# Varying an antibody against death-on-curing protein

The surface this antibody covers is mostly helical. One helix near the start of the target chain and another from much further along present a patch of leucines, isoleucines and valines, bordered by glutamates, small polar residues and short stretches of loop and strand. The target is the bacterial death-on-curing protein, and the binder is an Fv, the paired variable domains of a heavy and a light chain.

Target sequence: MIEPEWILPSLVETIHQEQIDEHGGLAGVRDAGLLDSALARPRQLFSFGDPDLCDLAAAYAFGLARNHPFLDGNKRTAFVVCELFLVINKASLSADDETCIKTMLALASGSMTEQAYADWLRSVTRLVP

Starting binder: VH: QVQLQESGPGLVKPSETLSLTCTVSGFDLGYNFWHWVRQAPGKGLEWLGVILLGRYAFYNTPFTSRLTISVDTSKNQFSLKLSSVTAADTAVYYCARGLQFELLHWGQGTLVTVSS VL: EIVLTQSPDFQSVTPKEKVTITCRASQSVGSHLHWYQQKPDQSPKLLIKHASTLESGIPSRFSGSGSGTDFTLTINSLEAEDAATYYCQQGDDILVTFGQGTKLEIK

Predicted structure:
């Protein structure tokens, strides 16, 4: 595949701050190394795998939700970053908020694998012209 | 083709609220990054803020207390409100479309003068 | 805030000459630096994105180079229509900033 547009690390931190401002919780990075690792995950998958956009979006979501790099708001940030990655790469996610919340909770808890999350994204995502 | 058109009053009194609308054709506002930039007469470009995913707004630091960017999805418009204006807010105001932060499509710009 | 400093502020140039404009960032912006042209009474126009990628429809006499903190816009064989003000802009941080501008005039 052609190399996608990547999410700027500073934008991830800004999205996190916005999620805390909107929904409450403790702001701030808990572990900068785990944040760096989460944001590197999609690039590594691109370099060493054969991913599609949904695989890469899921890698963002998995890294942020599971590495837990922020004090609070990791799941919400993970979802917004995942959706943003799809949008900036000309893909549109069509799922209601309830379903998005449930699948993110499942990803974060471990009851849904990264691959299963990618497969779910693929079922609810379309390319846009 | 994507087109952006700024509209709003050209004259605003000091201490009042400057209000502008950008009407977008060719793209859904839930798509891309939608920016406001201004340029005082004879001066450089100044970034004001952005709204993305049709709902998340972020503002340049000097404007965080005065600036609101909002969206009307039914009209495919995004808007700027800048409160408590002074003569220093006299500028040409541009709306622009970005993928993230490269500003590919710009409106024509509209001059807003802040004067008694 | 990432400060972008352009050089020169102003340059009077002869047609067909090579013109070089520099932009220095106060901290690394990687390749997230973009160049715009603004002619009098017009909107800015994106010329170069991501330091060196020429935007569609822009003449090949324009080129960009650099990464990190030091960037250059080059116009090979200047044409009269290139008289304008040129801005660099970083997009590495959500708090977008522009350089102060470089005005080119034709002698």
């Amino acid at each position: 595949m052609i190399e996608p547009e990547w999410i700027l690390p500073s934008l991830v931190e800004t999205i996190h701050q916005e999620q805390i401002d909107e929904h409450g919780g403790l702001a701030g990075v808990r572990d900068a190394g785990l944040l760096d690792s989460a944001l590197a995950r999609p690039r590594q998958l691109f370099s060493f795998g054969d991913p599609d956009l949904c695989d890469l979006a899921a890698a963002y979501a998995f890294g942020l939700a599971r590495n837990h790099p922020f004090l609070d708001g990791n799941k919400r940030t993970a979802f917004v970053v995942c959706e943003l990655f799809l949008v900036i790469n000309k893909a549109s996610l069509s799922a209601d908020d309830e379903t998005c919340i449930k699948t993110m909770l499942a990803l974060a808890s471990g009851s849904m694998t990264e691959q299963a999350y990618a497969d779910w994204l693929r079922s609810v995502t379309r390319l846009v012209p | 083709q994507v087109q952006l058109q700024e509209s709003g009053p050209g004259l605003v009194k000091p201490s009042e609220t400057l209000s502008l609308t950008c009407t977008v054709s060719g793209f859904d506002l839930g798509y891309n990054f939608w920016h406001w930039v201004r340029q005082a007469p004879g001066k450089g470009l100044e970034w004001l803020g952005v709204i993305l995913l049709g709902r998340y707004a972020f503002y340049n630091t000097p404007f965080t207390s005065r600036l609101t960017i909002s969206v009307d999805t039914s009209k495919n418009q995004f808007s700027l409100k800048l409160s408590s204006v002074t003569a220093a807010d006299t500028a040409v105001y541009y709306c622009a479309r970005g993928l993230q932060f490269e500003l590919l499509h710009w409106g024509q710009g509209t001059l807003v003068t802040v004067s008694s | 805030e990432i400060v972008l400093t352009q050089s020169p502020d102003f340059q009077s140039v002869t047609p067909k000459e090579k013109v070089t404009i520099t932009c220095r960032a106060s901290q690394s912006v990687g390749s997230h630096l973009h160049w715009y042209q603004q002619k009098p009474d017009q909107s800015p126009k994106l010329l170069i994105k991501h330091a060196s990628t020429l935007e569609s429809g822009i003449p090949s006499r324009f080129s960009g180079s650099g990464s990190g903190t030091d960037f250059t816009l080059t116009i090979n064989s200047l044409e009269a229509e290139d008289a304008a003000t040129y801005y660099c802009q970083q997009g590495d941080d959500i708090l977008v900033t522009f350089g102060q501008g470089t005005k080119l005039e034709i002698k």

Every structure and every change in binding described here comes from computation, with nothing measured in the lab. Binder residues carry H: for the heavy chain or L: for the light chain, and target residues have no prefix. Numbering runs sequentially along each chain and follows no antibody scheme. Each design is built on and compared with the parent sequence, meaning the best design so far.

## Design 1: L:I94V

L:I94V appears to improve predicted binding to the target. In CDR-L3, the light chain's third binding loop, the isoleucine rests against T14. Valine is one carbon smaller, yet it meets both T14 and L11, which suggests that the shorter branched side chain sits more comfortably against this helix. This design becomes the parent sequence.

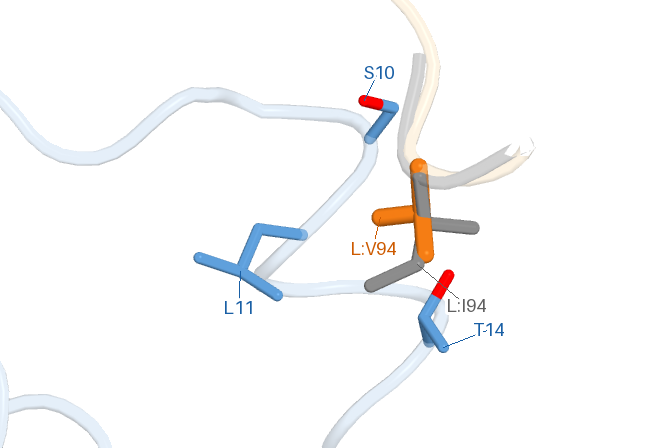
L:I94V beside target residues S10, L11 and T14, with the old side chain in gray, the new one in orange and the target's residues in blue. In every panel, a dashed line is a polar contact in that particular model; the text follows the consensus of the predictions, so the two can differ.

## Design 2: H:L53I and H:F58D

With H:L53I and H:F58D, the binder is predicted to grip the target far worse. Both positions lie in CDR-H2. H:L53 covers L84 and V87, whereas isoleucine finds no lasting contact. The H:F58 ring lies against T14 and E18, while aspartate only grazes T14 and may be repelled by the acidic E18. Nearby, H:L52 loses L84 and H:Y56 loses V80. Either replacement could be responsible, and neither is kept.

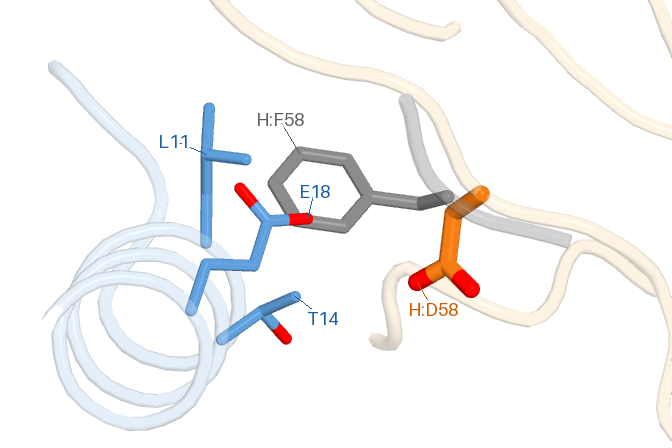
H:F58D with target residues L11, T14 and E18.

## Design 3: H:Y31D, H:L53I, H:Y56H and H:Q100M

The computed outcome of H:Y31D, H:L53I, H:Y56H and H:Q100M for engagement of the target is a large loss. In the parent sequence, H:Y31 in CDR-H1 meets V87, S92 and V128 and hydrogen bonds to S92. H:L53 covers L84 and V87, and H:Y56 reaches E18 and V80. H:Q100 in CDR-H3 touches I88 and hydrogen bonds to the W6 backbone.

With all three heavy-chain loops altered, the variant cannot be placed reliably on the target, so there are no new contacts to interpret. The parent sequence stands.

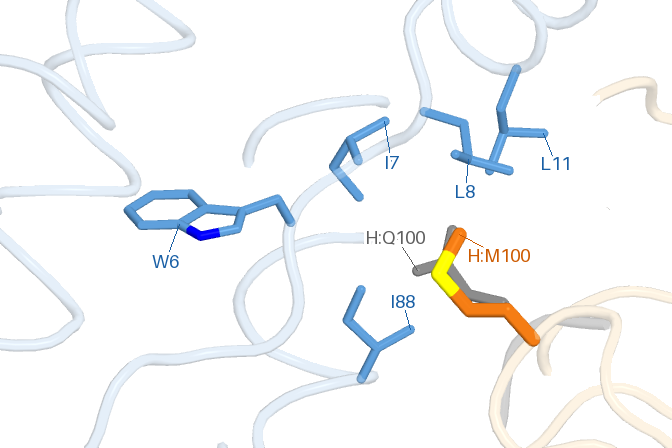
H:Q100M with target residues W6, I7, L8, L11 and I88.

## Design 4: L:D93T

L:D93T appears to have essentially no effect on modelled binding. Aspartate and threonine both just brush S10 from CDR-L3, so the charge seems to matter little here. H:L52 also loses its contact with L84, at no evident cost. The replacement is not carried forward.

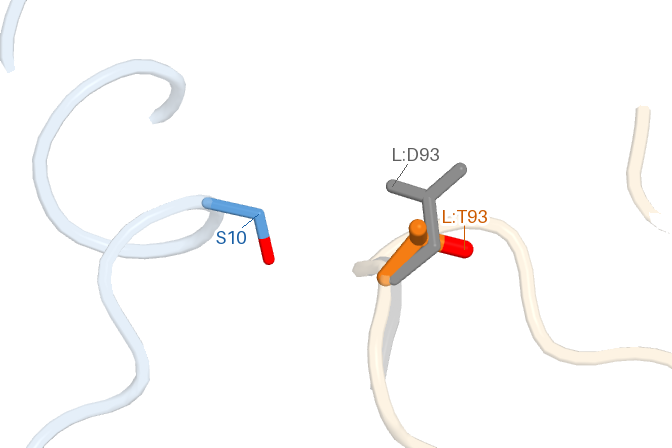
L:D93T next to target residue S10.

## Design 5: L:D92W

With L:D92W, the binder is expected to grip the target about the same. This CDR-L3 residue hydrogen bonds to S10 through its backbone, which tryptophan can do as readily as aspartate. The large ring adds contact with L8 but brings no clear benefit, and the parent sequence keeps its aspartate.

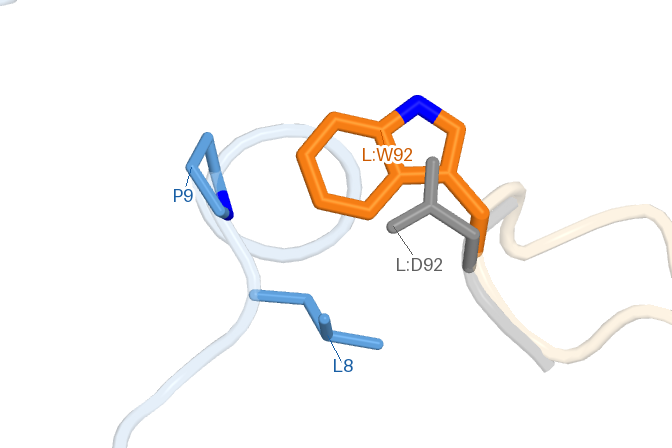
L:D92W near target residues L8 and P9.

## Design 6: H:F101M

For predicted engagement of the target, H:F101M is an improvement. The CDR-H3 phenylalanine touches L8 and L11. Methionine retains only L8, but its neighbour H:Q100 now lies against L8 too. Exchanging a rigid ring for a flexible, still hydrophobic chain may let the loop settle better around that leucine. H:F101M joins the parent sequence.

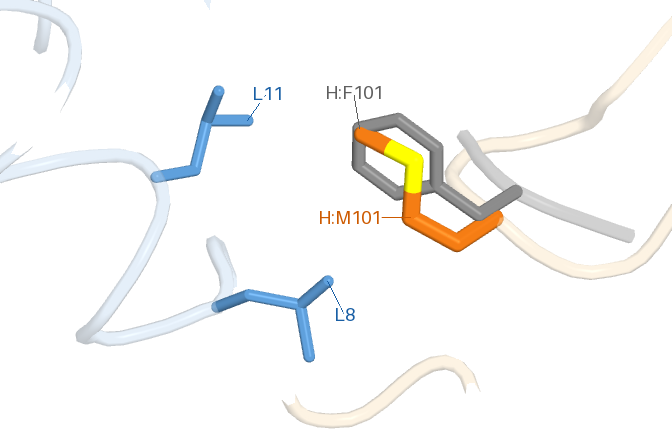
H:F101M with target residues L8 and L11.

## Design 7: H:Y56L and L:D92E

Together, H:Y56L and L:D92E appear to improve computed binding. Leucine keeps the tyrosine's contact with E18 and gives up V80, while the glutamate preserves the backbone hydrogen bond to S10. Elsewhere in CDR-H2, H:L53 gains E83 and H:F58 gains I15.

A smaller residue at H:56 might let its neighbours draw closer to the target, although neither replacement is tested alone. Both pass into the parent sequence.

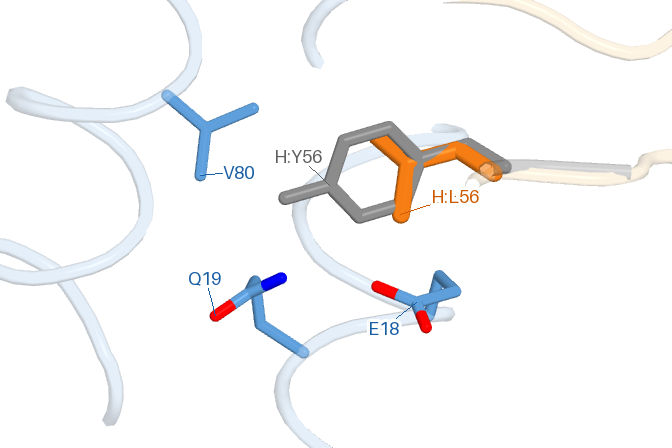
H:Y56L with target residues E18, Q19 and V80.

## Design 8: H:G30L, H:E102L, L:E92D and L:L95Q

With H:G30L, H:E102L, L:E92D and L:L95Q, the binder grips the target better in the prediction. H:E102 in CDR-H3 holds a negative charge close to the target's E5, and leucine removes that charge without making a stable contact of its own. H:30 in CDR-H1 only skims V87, before and after. In CDR-L3, the return to aspartate at L:92 trades the backbone bond to S10 for faint contact with L8 and S10, and L:95 has no consistent partner as either residue.

Relief of charge repulsion is a plausible explanation, but the credit belongs to the group. All four enter the parent sequence.

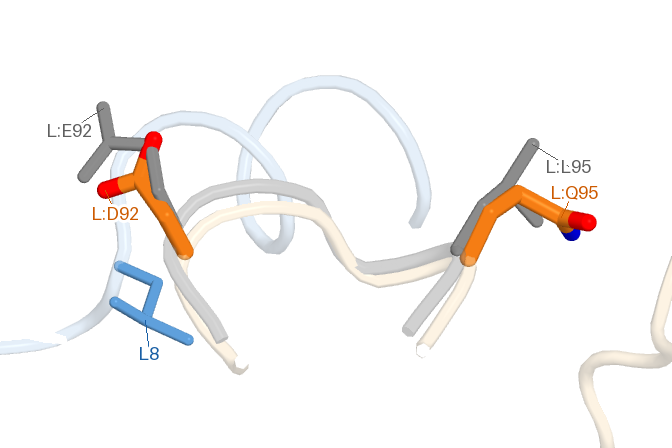
L:E92D and L:L95Q with target residue L8.

## Design 9: H:Y31D, H:L53P, H:R55K and L:G91L

The modelled outcome of H:Y31D, H:L53P, H:R55K and L:G91L is a steep loss of engagement. Aspartate at H:31 keeps V87 but gives up V128 and S92, hydrogen bond included. Proline at H:53 holds L84 and V87 but loses E83. H:R55 in CDR-H2 forms a salt bridge with E83 that the shorter lysine does not reproduce, despite having the same charge.

Leucine at L:91 in CDR-L3 makes fuller contact with L8 than glycine does, but L:V94 loses its hold on S10 and H:L52 leaves L84. The damage cannot be assigned to any one replacement, and all are dropped.

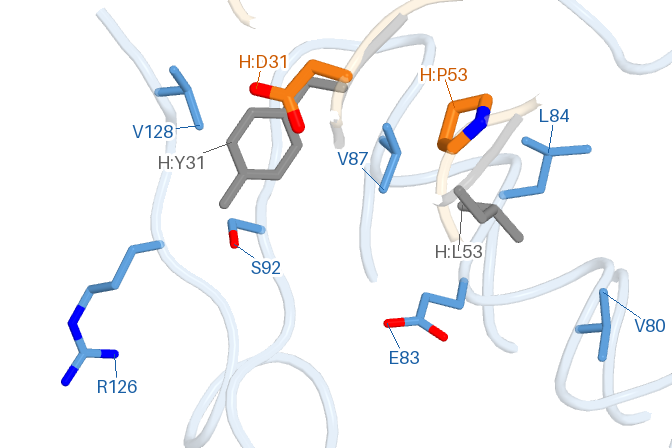
H:Y31D and H:L53P with target residues including E83, L84, V87, S92 and V128.

## Design 10: H:Q100M and L:D92T

H:Q100M and L:D92T appear to impair predicted binding severely. In the current parent sequence, H:Q100 rests on L8 and hydrogen bonds to E5 and to the backbone of W6 and L8. Methionine has no amide to make these bonds and leans on I88 instead.

Threonine at L:92 gains a backbone bond to S10 as L:V94 loses its own, while H:F58 parts from L11 and H:M101 from L8. The missing amide is a likely cause, though the pair does not isolate it. Neither replacement is retained.

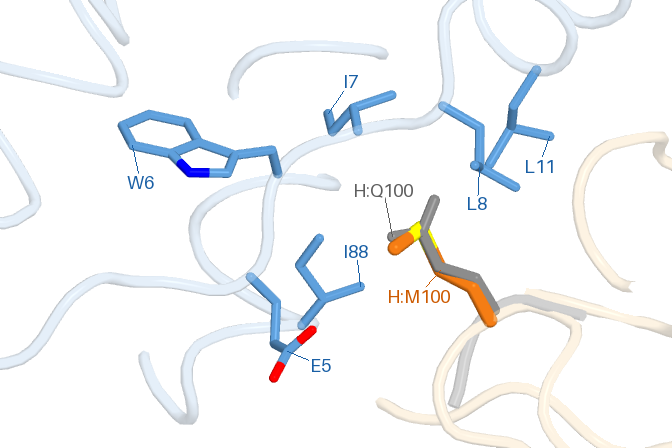
H:Q100M among target residues E5, W6, I7, L8, L11 and I88.

## Design 11: H:Q100Y

With H:Q100Y alone, the binder's computed grip is far worse. Tyrosine still hydrogen bonds to the W6 and L8 backbone, and it touches L8, L11 and I88. However, the bond to E5 goes, as do the contacts of H:Y31 with V87, H:F33 with L11 and H:M101 with L8.

Those backbone bonds are evidently not enough. The site seems to need glutamine's slim shape as well as its polar tip, and a bulky ring may displace the surrounding residues. Glutamine stays.

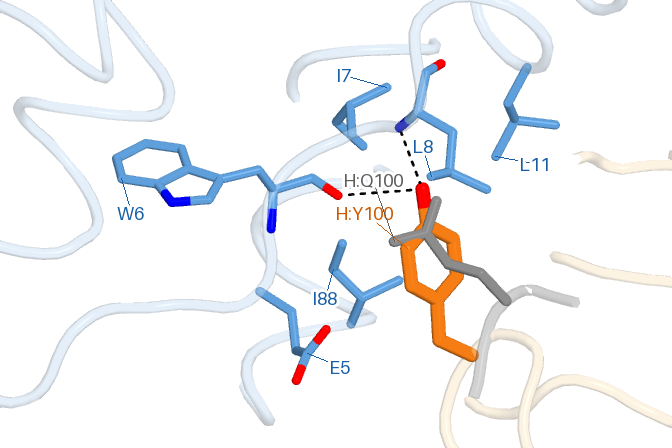
H:Q100Y among target residues E5, W6, I7, L8, L11 and I88.

## Design 12: H:L99K

The predicted outcome of H:L99K for engagement is no real change. Both side chains lie against E5 from CDR-H3, and H:Q100 gains some contact with E5 as well. Lysine beside a glutamate might seem attractive, but no salt bridge shows up in the structure. The parent sequence keeps leucine.

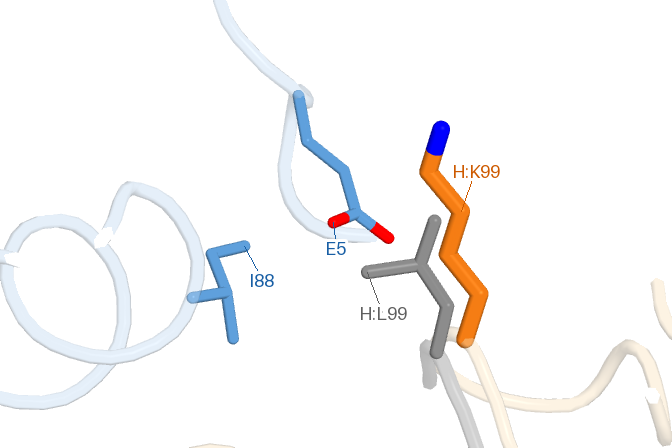
H:L99K with target residues E5 and I88.

## Design 13: H:L30V

H:L30V appears to leave computed binding about where it is. Leucine makes only glancing contact with V87, and the shorter valine makes none that persists. There seems to be little to lose at this edge of the interface, and the parent sequence is unchanged.

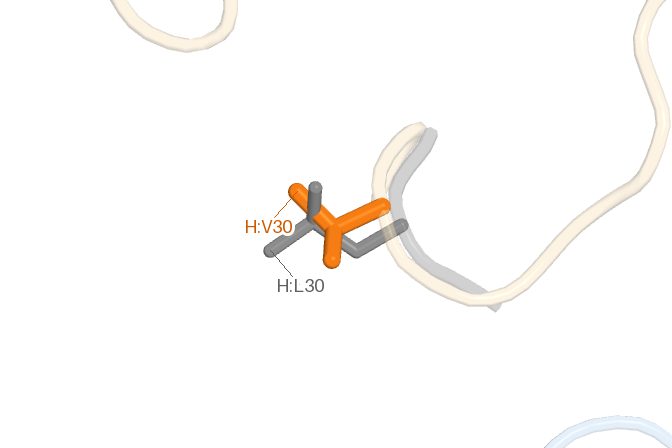
H:L30V, with no target residue close enough to be drawn.

## Design 14: H:F58K

With H:F58K, the binder is predicted to grip the target worse. Phenylalanine spans L11, T14, I15 and E18 along one helix, whereas lysine reaches only T14 and does not pair with E18. Aspartate also sheds contacts here in design 2, so a broad nonpolar face probably suits this spot better than either charge. The phenylalanine remains.

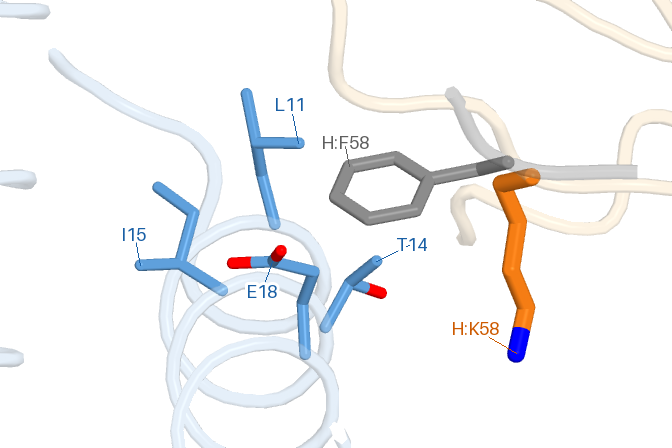
H:F58K with target residues L11, T14, I15 and E18.

## Design 15: H:L52V, H:L53R, H:Q100Y and L:V94Y

The outcome of H:L52V, H:L53R, H:Q100Y and L:V94Y is a large loss in expected engagement. In the parent sequence, both CDR-H2 leucines cover L84, with H:L53 extending to E83 and V87. H:Q100 bonds to the loop from E5 to L8, and L:V94 fits against S10, L11 and T14.

No trustworthy bound arrangement emerges for the variant, so its contacts cannot explain the result. H:Q100Y is very damaging by itself, which leaves the cost of the other three unknown. None is kept.

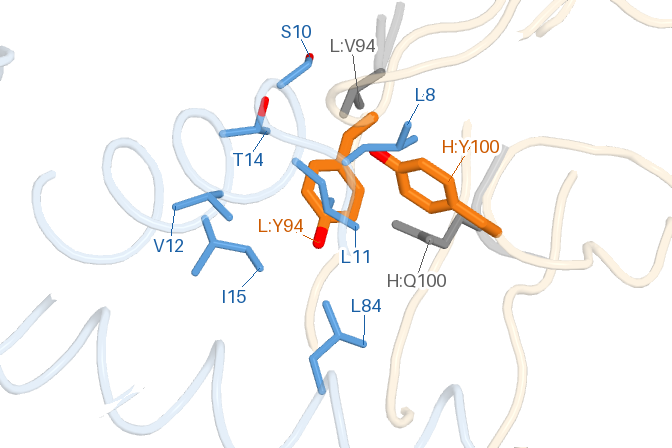
H:Q100Y and L:V94Y, with the variant laid onto the parent sequence's pose, near target residues including L8, S10, L11, T14 and L84.

## Design 16: H:L30T and H:Y31W

H:L30T and H:Y31W appear to make little difference to predicted binding. Threonine skims V87 just as leucine does. Tryptophan covers V87, S92 and V128 like the tyrosine but lacks its hydrogen bond to S92, hinting that the aromatic surface matters more than that bond. The parent sequence stays as it is.

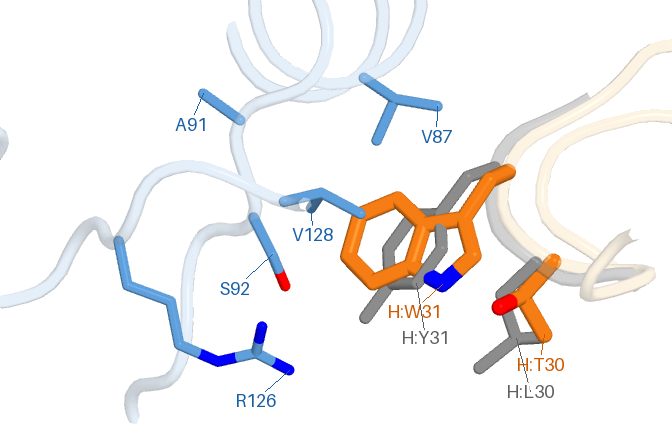
H:Y31W and H:L30T with target residues V87, A91, S92, R126 and V128.

## Design 17: L:D92I

With L:D92I, the modelled grip on the target is about the same. Isoleucine, like aspartate, makes only marginal contact with L8 and S10. Taken with the tryptophan in design 5, this suggests a position that tolerates very different side chains. The replacement is not adopted.

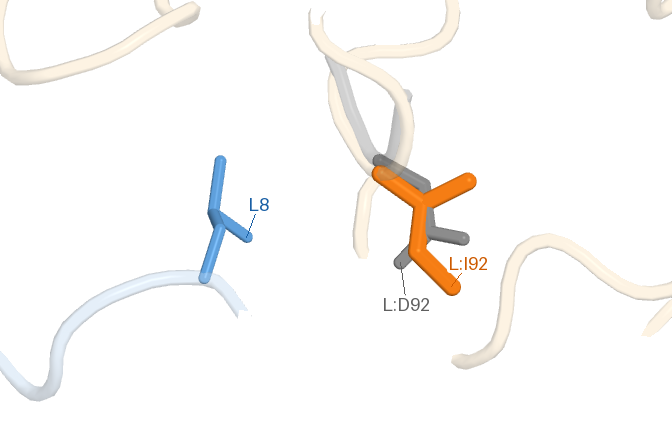
L:D92I near target residue L8.

## The best design of the series

Design 8 ranks highest and is predicted to bind far better than the starting binder, with a confidently modelled interface. It carries H:G30L, H:Y56L, H:F101M, H:E102L, L:I94V and L:L95Q, while L:92 is back to its starting aspartate.

Final binder: VH: QVQLQESGPGLVKPSETLSLTCTVSGFDLLYNFWHWVRQAPGKGLEWLGVILLGRLAFYNTPFTSRLTISVDTSKNQFSLKLSSVTAADTAVYYCARGLQMLLLHWGQGTLVTVSS VL: EIVLTQSPDFQSVTPKEKVTITCRASQSVGSHLHWYQQKPDQSPKLLIKHASTLESGIPSRFSGSGSGTDFTLTINSLEAEDAATYYCQQGDDVQVTFGQGTKLEIK

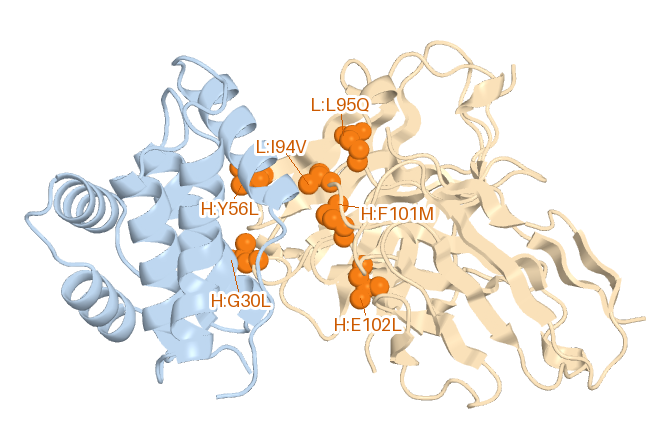
The whole final complex, with the target in pale blue, the binder in pale orange and the side chains that differ from the start as orange spheres.

## What this target wants from a binder

The predictions favor nonpolar cover over the target's helices. That means an aromatic ring at H:31 against V87, S92 and V128, and phenylalanine at H:58 along L11, T14, I15 and E18. H:F33, which is never varied, bridges L11, L84 and I88, and the leucines at H:52 and H:53 gather around L84. Larger is not always better: valine is preferred to isoleucine at L:94 and methionine to phenylalanine at H:101, and leucine in place of tyrosine at H:56 is part of a favored pair.

Among the polar contacts, the best supported is glutamine at H:100, bonded to E5 and the backbone of W6 and L8. Arginine at H:55 supplies the salt bridge to E83, though its worth is not tested alone, and CDR-L3 hydrogen bonds to S10. H:30, H:99, L:92 and L:93 look more forgiving.

The predictions argue against tyrosine and probably methionine at H:100, and against charge at H:58. On the weaker evidence of combined replacements, they also favor leaving H:L53 intact and keeping acidic residues away from H:31 and from H:102, beside the target's E5.